Designing a nanobody against a Chitinophaga DUF2185 protein

A tyrosine stands out from a strand of the target, a DUF2185 domain-containing protein from Chitinophaga, on a surface that mixes oily side chains with acidic ones. Every structure and outcome here reflects how a prediction model sees the interface, and none comes from an experiment.

Target sequence, possibly a single domain: MNKQFPDKLTTVVIVTKWVMHKYEPILYVFHHEEDGMWEFTGKTQGIEDEDYNIIGLGEAISLEPDLLDIADLPPGYRAIRRTARGPWQISRLPGEDMHQR

Starting nanobody: QVQLVESGGGLVQPGGSLRLSCAASGFTISTAVMGWYRQAPGKQRELVARFILSIYTDYADSVKGRFTISGDNAKNTVYLQMNSLKPEDTAVYYCNARVLGAARDGEPSHYWGQGTQVTVSS

Backbone model:
Amino acid sequence: MNKQFPDKLTTVVIVTKWVMHKYEPILYVFHHEEDGMWEFTGKTQGIEDEDYNIIGLGEAISLEPDLLDIADLPPGYRAIRRTARGPWQISRLPGEDMHQR
Amino acid sequence: QVQLVESGGGLVQPGGSLRLSCAASGFTISTAVMGWYRQAPGKQRELVARFILSIYTDYADSVKGRFTISGDNAKNTVYLQMNSLKPEDTAVYYCNARVLGAARDGEPSHYWGQGTQVTVSS
Repeated sequence: MNKQFPDKLTTVVIVTKWVMHKYEPILYVFHHEEDGMWEFTGKTQGIEDEDYNIIGLGEAISLEPDLLDIADLPPGYRAIRRTARGPWQISRLPGEDMHQR
Repeated sequence: QVQLVESGGGLVQPGGSLRLSCAASGFTISTAVMGWYRQAPGKQRELVARFILSIYTDYADSVKGRFTISGDNAKNTVYLQMNSLKPEDTAVYYCNARVLGAARDGEPSHYWGQGTQVTVSS
């Protein structure tokens, strides 16, 4: 099933270096409510500052076409799967509503 | 722990310039999505500029070419240089940070400063 992202394909998204260079499939997807950004990471834990990178949404989809399966993920939600090609488990992002102005 | 402190607001004539500062503590700006937002009376808060991972910048259409976001990683501070100011730029300007990694760890990830008033008036 091929859904479409509401965002432009030129929209910047945050990834890790291992996702960007195709060493890891995307396993974690975050769609943040406050800034509207997407963040895609793989299996590596303890991600260091220098391991984050920025690419276009279209580039991310080319790296991982399975992202289209959760293109309608609302802001404030996350999608997690245990393996490549596996089912996405969708849940609300923790702690987002604790922040104050 | 995490703090954002804005400064640099004030009263300025149309066509003038101001530089806002947002000093961050409790996290490193190079691992954050830093942003400036503004809210005028009776209006919704709107994004002005983003400074993503100290690499990528993004601007609202209404400020492109006039405003510049930048950072000094050594001072852990983000700036908003506002040139060619117009009366419609009048608002309280807020610094915002989204700290990467926090949400994956189940921690709060978004933080706001107290705001600084910018008034553009004859």

Numbering runs sequentially along each chain, without an antibody scheme. Changed residues belong to the binder, and the partners they touch belong to the target. Each variant is built on, and compared with, the best design so far.

Q: In the binder's CDR3, Leu100 rests against target Ile14 and Tyr52, while Ala103 grazes His32, Leu93 and Pro94. What do Leu100Asp and Ala103Tyr do?

A: The modelled interaction gets much weaker, with no reliable placement of the binder. A charge beside oily groups may be costly, or the tyrosine may not fit.

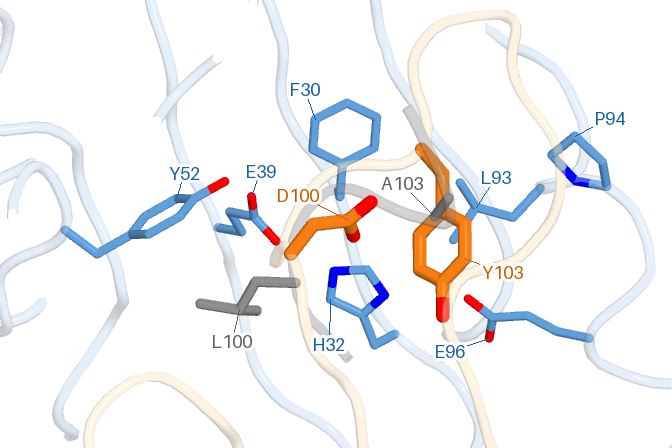
Leu100Asp and Ala103Tyr near target Phe30, Glu39 and Tyr52, with old side chains gray, new ones orange and target residues blue. Throughout, dashed lines are the polar contacts of just the one model drawn; the text goes by what most predictions agree on, which may be fewer bonds.

Q: Thr31 in CDR1 lies against target Asp49, and Leu100 against Ile14 and Tyr52. How does Thr31Ser with Leu100Gln fare?

A: The modelled interaction gets stronger, and both changes are kept. Ser31 only brushes Asp49. Gln100 retains leucine's partners and hydrogen-bonds to Glu39, so a neutral amide seems to suit this partly polar spot. Binder Trp112 also reaches Glu34.

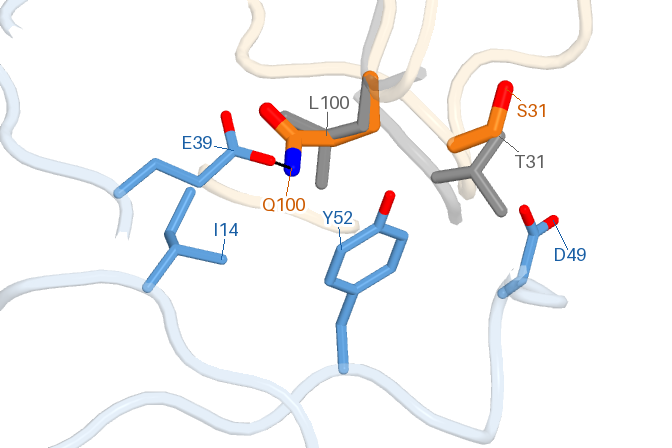
Thr31Ser and Leu100Gln with target Ile14, Glu39, Asp49 and Tyr52.

Q: Tyr56 in CDR2 touches target Val12. Arg104 in CDR3 lies on Tyr28 and Phe30, hydrogen-bonding to Thr41, Gln45 and the backbone of Gly42 and Thr44. What follows from Tyr56Gln and Arg104Phe?

A: The predicted interaction weakens. Phe104 keeps the aromatic contacts but cannot make arginine's hydrogen bonds, and Gln56 only skims Val12 and Ile54. Either loss could be responsible.

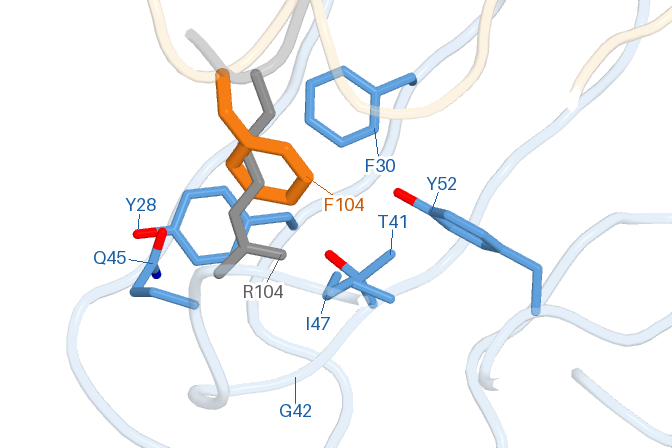
Arg104Phe with target Tyr28, Phe30, Thr41 and Gln45.

Q: Arg98 in CDR3 hydrogen-bonds to target His32 and forms salt bridges with Asp35 and Glu39, while Pro108 grazes Pro94 and Gly95. What about Arg98Gly with Pro108Ser?

A: The result is a weaker modelled interaction. Ser108 bonds to the backbone of Gly95 and Glu96, but Gly98 hardly reaches Asp35, and binder Gln100 loses its bond to Glu39. Leaving these acids without a positive partner is the likely cost.

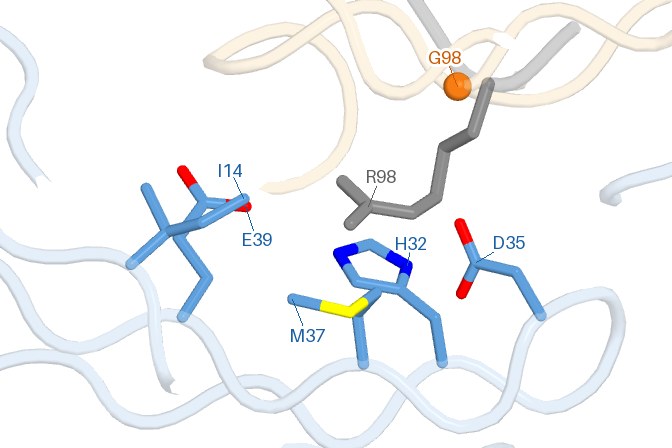
Arg98Gly with target His32, Asp35 and Glu39.

Q: Ser31 brushes target Asp49, and Gln100 contacts Ile14, Tyr52 and Glu39. How do Ser31Thr and Gln100Lys compare?

A: In the model, the interaction gets weaker. Thr31 gains a hydrogen bond to Asp49, but Lys100 keeps just a faint touch on Tyr52, and binder Leu53 leaves Ile14. Despite the nearby Glu39, a charge seems ill suited to this partly oily spot.

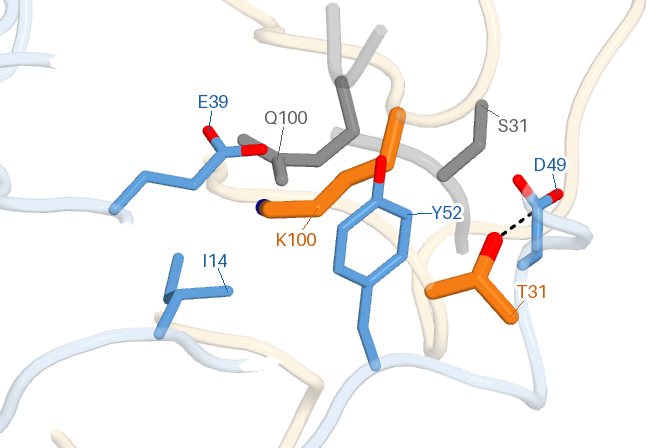
Ser31Thr and Gln100Lys with target Ile14, Glu39, Asp49 and Tyr52.

Q: Ser31 lightly touches target Asp49, as Gly101 in CDR3 does Tyr52. What happens with Ser31Tyr and Gly101Leu?

A: The modelled interaction weakens sharply, and no dependable pose emerges. Both changes add bulk, and replacing glycine also restricts the backbone, so crowding or loop strain is plausible.

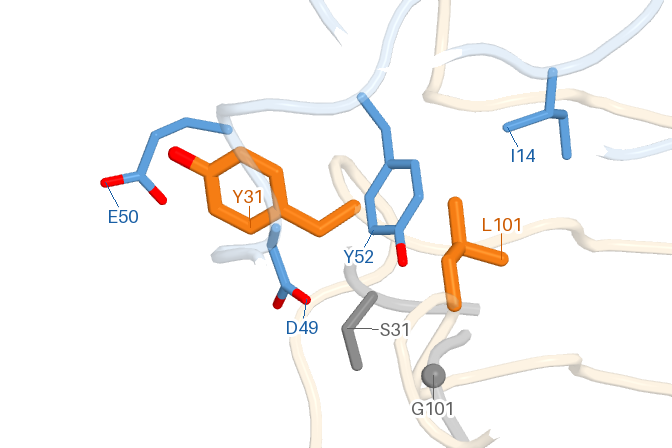
Ser31Tyr and Gly101Leu near target Asp49 and Tyr52.

Q: Ser31 grazes target Asp49, Arg98 engages His32, Asp35 and Glu39, and His110 in CDR3 rests on Glu34. What comes of Ser31Lys, Arg98Gly and His110Arg?

A: Together they strengthen the modelled interaction and are carried forward. Lys31 lies against Asp49, and Gly98 has no lasting contact. Arg110 touches His32 and Glu34 and takes over the salt bridges to Asp35 and Glu39. That handover may explain why losing Arg98 is tolerated this time.

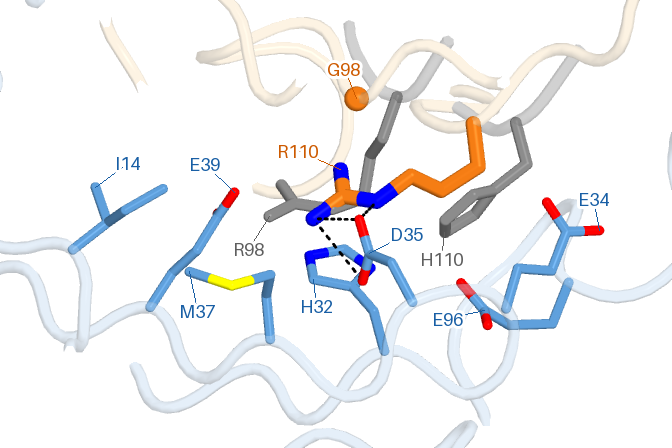
Arg98Gly and His110Arg with target His32, Glu34, Asp35 and Glu39.

Q: In CDR3, Ser109 skims target His32, Arg110 pairs with Asp35 and Glu39, and Tyr111 has no regular partner. What do Ser109Tyr, Arg110Glu and Tyr111Trp do?

A: The predicted interaction is far weaker, and the binder's position becomes uncertain. Glu110 would bring negative charge to an acidic patch, making repulsion a likely cause, though the larger rings may contribute.

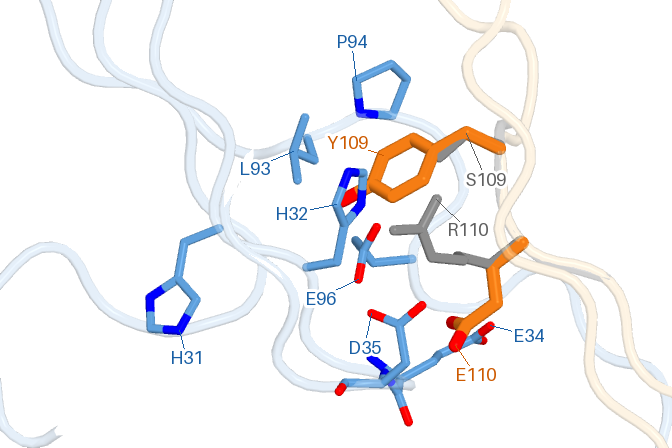
Ser109Tyr and Arg110Glu, laid onto the earlier design's pose, near target His32, Glu34 and Asp35.

Q: Lys31 touches target Asp49, and the backbone of Gly101 bonds to Tyr52. Arg104 lies on Tyr28 and Phe30, bonding to Thr41 and the backbone from Gly42 to Thr44. How do Lys31Arg, Gly101Ile and Arg104Tyr fare?

A: A much weaker modelled interaction results, without a trustworthy pose. Branched isoleucine may distort the loop, and tyrosine probably cannot reproduce arginine's spread of hydrogen bonds.

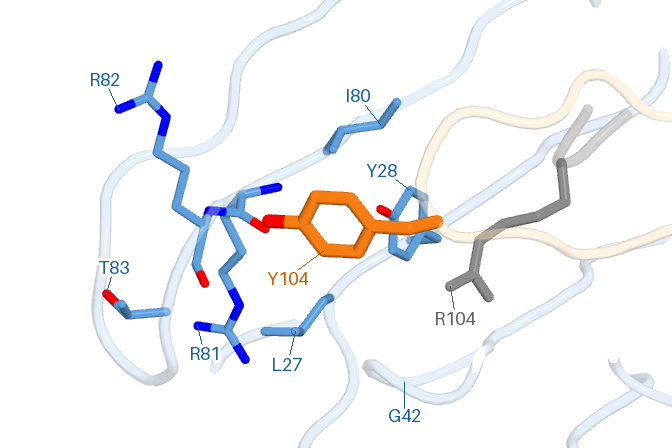
Arg104Tyr, laid onto the earlier design's pose, near target Leu27, Tyr28 and Gly42.

Q: Gln100 rests on target Tyr52, and Glu107 in CDR3 just reaches Pro94. What is the effect of Gln100His and Glu107Trp?

A: The modelled interaction falls off steeply, and the binder is not convincingly placed. Either rigid ring might fit poorly, but the contacts do not settle the cause.

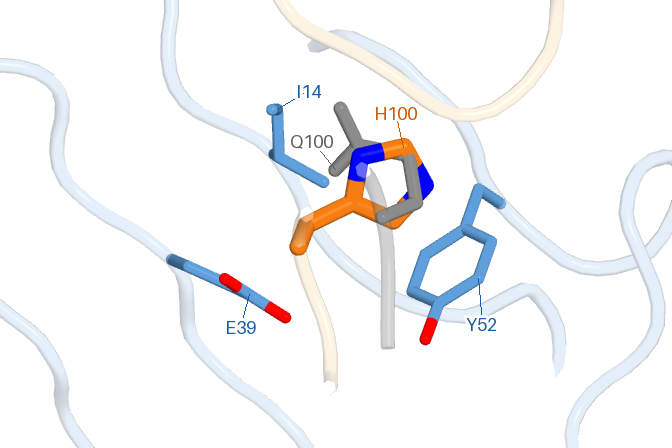
Gln100His with target Ile14, Glu39 and Tyr52.

Q: Leu53 in CDR2 covers target Tyr52, Asn53 and Ile54, while Arg104 spans the aromatic pair and the Thr41 to Thr44 stretch. What about Leu53Lys with Arg104Gln?

A: With no settled pose, the predicted interaction is much weaker. Lysine would put a charge on a largely hydrophobic strand, and glutamine lacks arginine's reach. Both may matter.

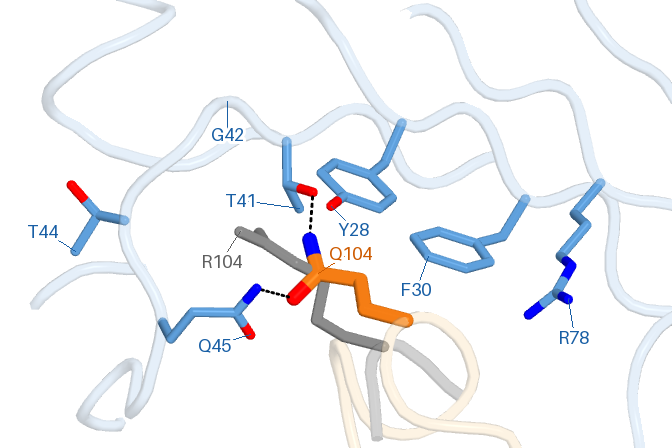
Arg104Gln with target Tyr28, Phe30, Thr41 and Thr44.

Q: Arg104 bonds to target Thr41 and the following loop, and Arg110 to Asp35 and Glu39. What do Arg104Phe and Arg110Phe bring?

A: They leave the modelled interaction far weaker and the pose unresolved. Phenylalanine offers neither charge nor hydrogen-bond donors, so both polar anchors are presumably lost.

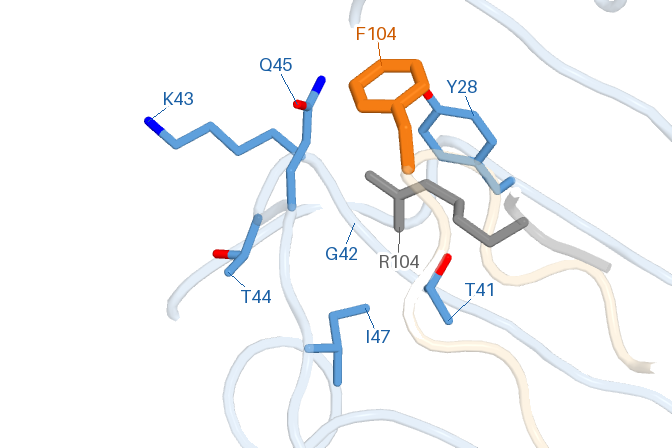
Arg104Phe, laid onto the earlier design's pose, near target Tyr28, Thr41 and Gly42.

Q: Lys31 lies against target Asp49, and Gln100 against Tyr52. How does Lys31Ser with Gln100Leu compare?

A: The modelled interaction grows stronger, and both changes stay. Ser31 hydrogen-bonds to Asp49, Leu100 contacts Ile14, Glu39 and Tyr52, and binder Leu53 regains Ile14. Gln100 had already lost its Glu39 bond in this background, so hydrophobic contact may now be worth more than an amide.

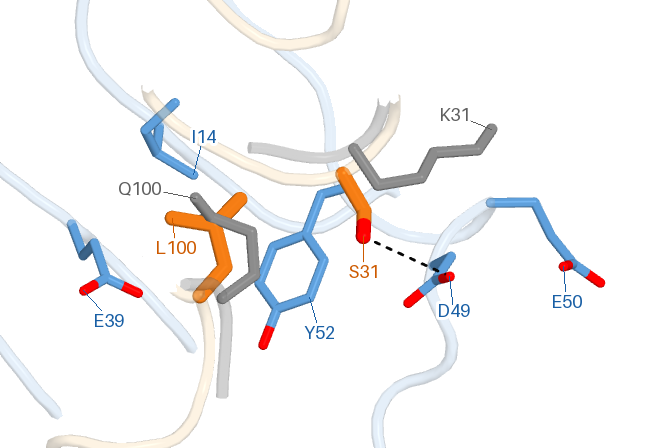
Lys31Ser and Gln100Leu with target Ile14, Glu39, Asp49 and Tyr52.

Q: Ser30 in CDR1 has no consistent contact, and Ser109 hydrogen-bonds to target Glu96. What follows from Ser30Leu and Ser109Pro?

A: This pair gives a stronger modelled interaction and is retained. Leu30 reaches Asp49, while Pro109 nestles against His32, Leu93 and Pro94. The added packing, and perhaps a stiffer CDR3, seem to outweigh the hydrogen bonds lost here and nearby.

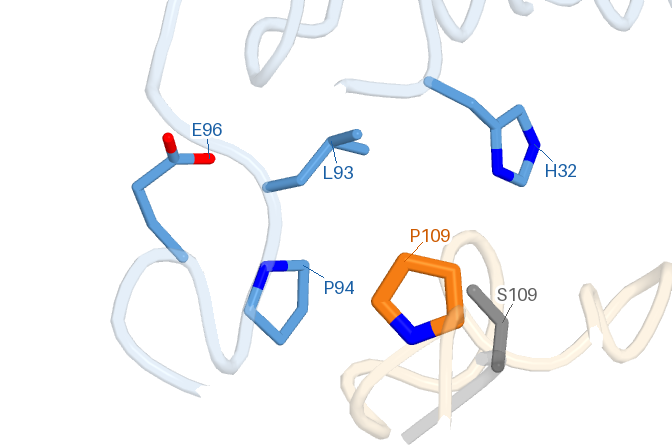
Ser109Pro with target His32, Leu93, Pro94 and Glu96.

Q: Arg50 in CDR2 forms a salt bridge with target Asp35. Arg110 now pairs with Glu34 and Asp35 and hydrogen-bonds to His32. What happens with Arg50Lys and Arg110Asn?

A: The predicted interaction gets much weaker. The binder shifts, neither new residue holds a contact, and binder Leu30 leaves Asp49. The arginines probably help fix the orientation on the acidic loop, although their separate shares are unknown.

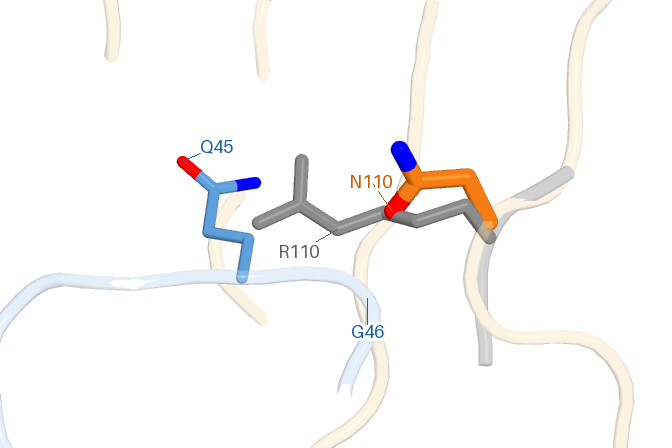
Arg110Asn, with the old binder laid onto the new pose, near target Gln45 and Gly46.

Q: In CDR2, Ile52 sits against target Met37 and Ile54, and Leu53 against Tyr52, Asn53 and Ile54. What do Ile52Phe and Leu53Val do?

A: The interaction is modelled as far weaker, with no credible pose. Both residues remain hydrophobic, so shape probably matters: phenylalanine may crowd the surface, or valine may fall short of it.

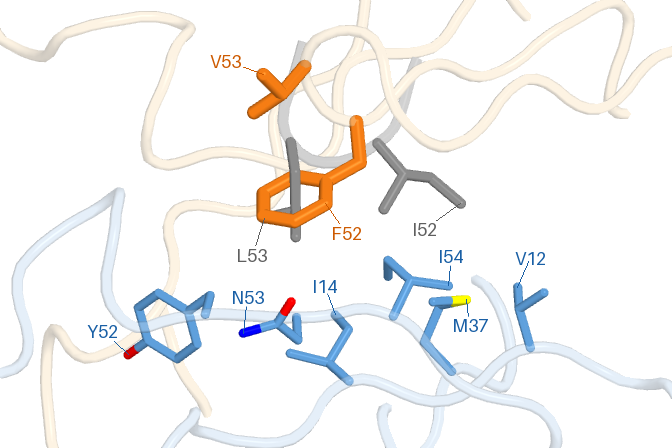
Ile52Phe and Leu53Val with target Met37, Tyr52, Asn53 and Ile54.

Q: Leu100 contacts target Ile14, Glu39 and Tyr52, and Ala103 rests on Phe30. How do Leu100Asn and Ala103Val fare?

A: The modelled interaction weakens greatly, and the binder's placement is unreliable. Asparagine, polar and shorter than glutamine, may cover Ile14 poorly, while valine may be too bulky beside Phe30.

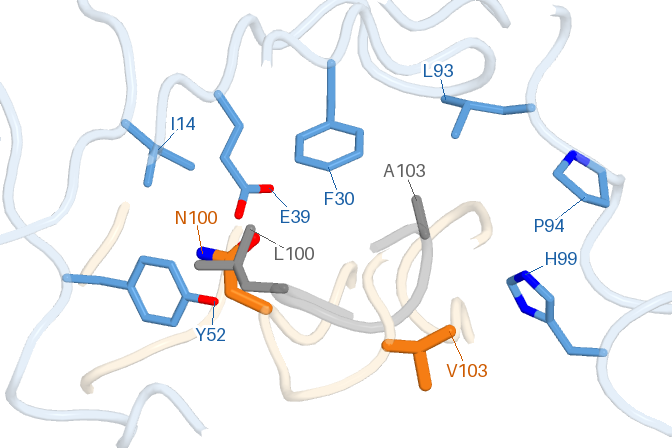
Leu100Asn and Ala103Val with target Ile14, Phe30, Glu39 and Tyr52.

The best design overall is the Ser30Leu and Ser109Pro variant, which also differs from the start by Thr31Ser, Arg98Gly and His110Arg. Its interface is predicted with confidence, and its modelled interaction is far stronger than the starting design's.

Final nanobody: QVQLVESGGGLVQPGGSLRLSCAASGFTILSAVMGWYRQAPGKQRELVARFILSIYTDYADSVKGRFTISGDNAKNTVYLQMNSLKPEDTAVYYCNAGVLGAARDGEPPRYWGQGTQVTVSS

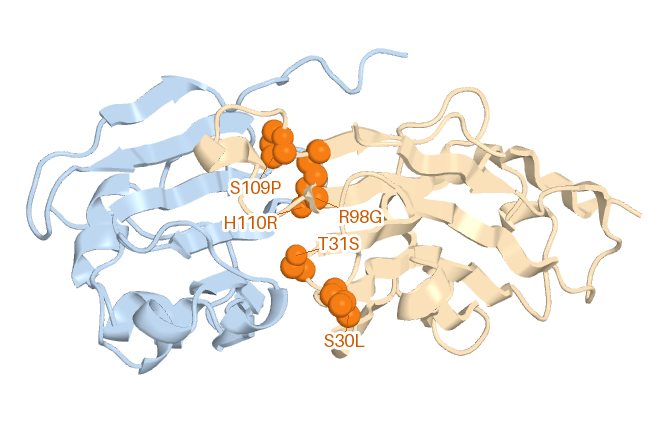
The final complex, with the target pale blue, the binder pale orange and side chains that differ from the start as orange spheres.

Because the changes come in groups, what this target wants is inferred from patterns. The predictions favor two arginine anchors in CDR3. Binder Arg104 lies on target Tyr28 and Phe30 and bonds to Thr41 and the following backbone. Binder Arg110, supported by Arg50, serves the acidic patch around target Glu34 and Asp35, apparently making Arg98 dispensable.

Across target Val12, Ile14, Met37, Tyr52 and Ile54, they favor fitted hydrophobic side chains: binder Ile52, Leu53, Tyr56 and Leu100, with glutamine a workable alternative at 100. At the edges, binder Leu30 and Ser31 suit target Asp49, and binder Pro109 suits His32, Leu93 and Pro94. The predictions argue against a charge at binder position 100, added bulk at 101 or 103, replacing Arg104, and stripping the acidic patch of its positive partners.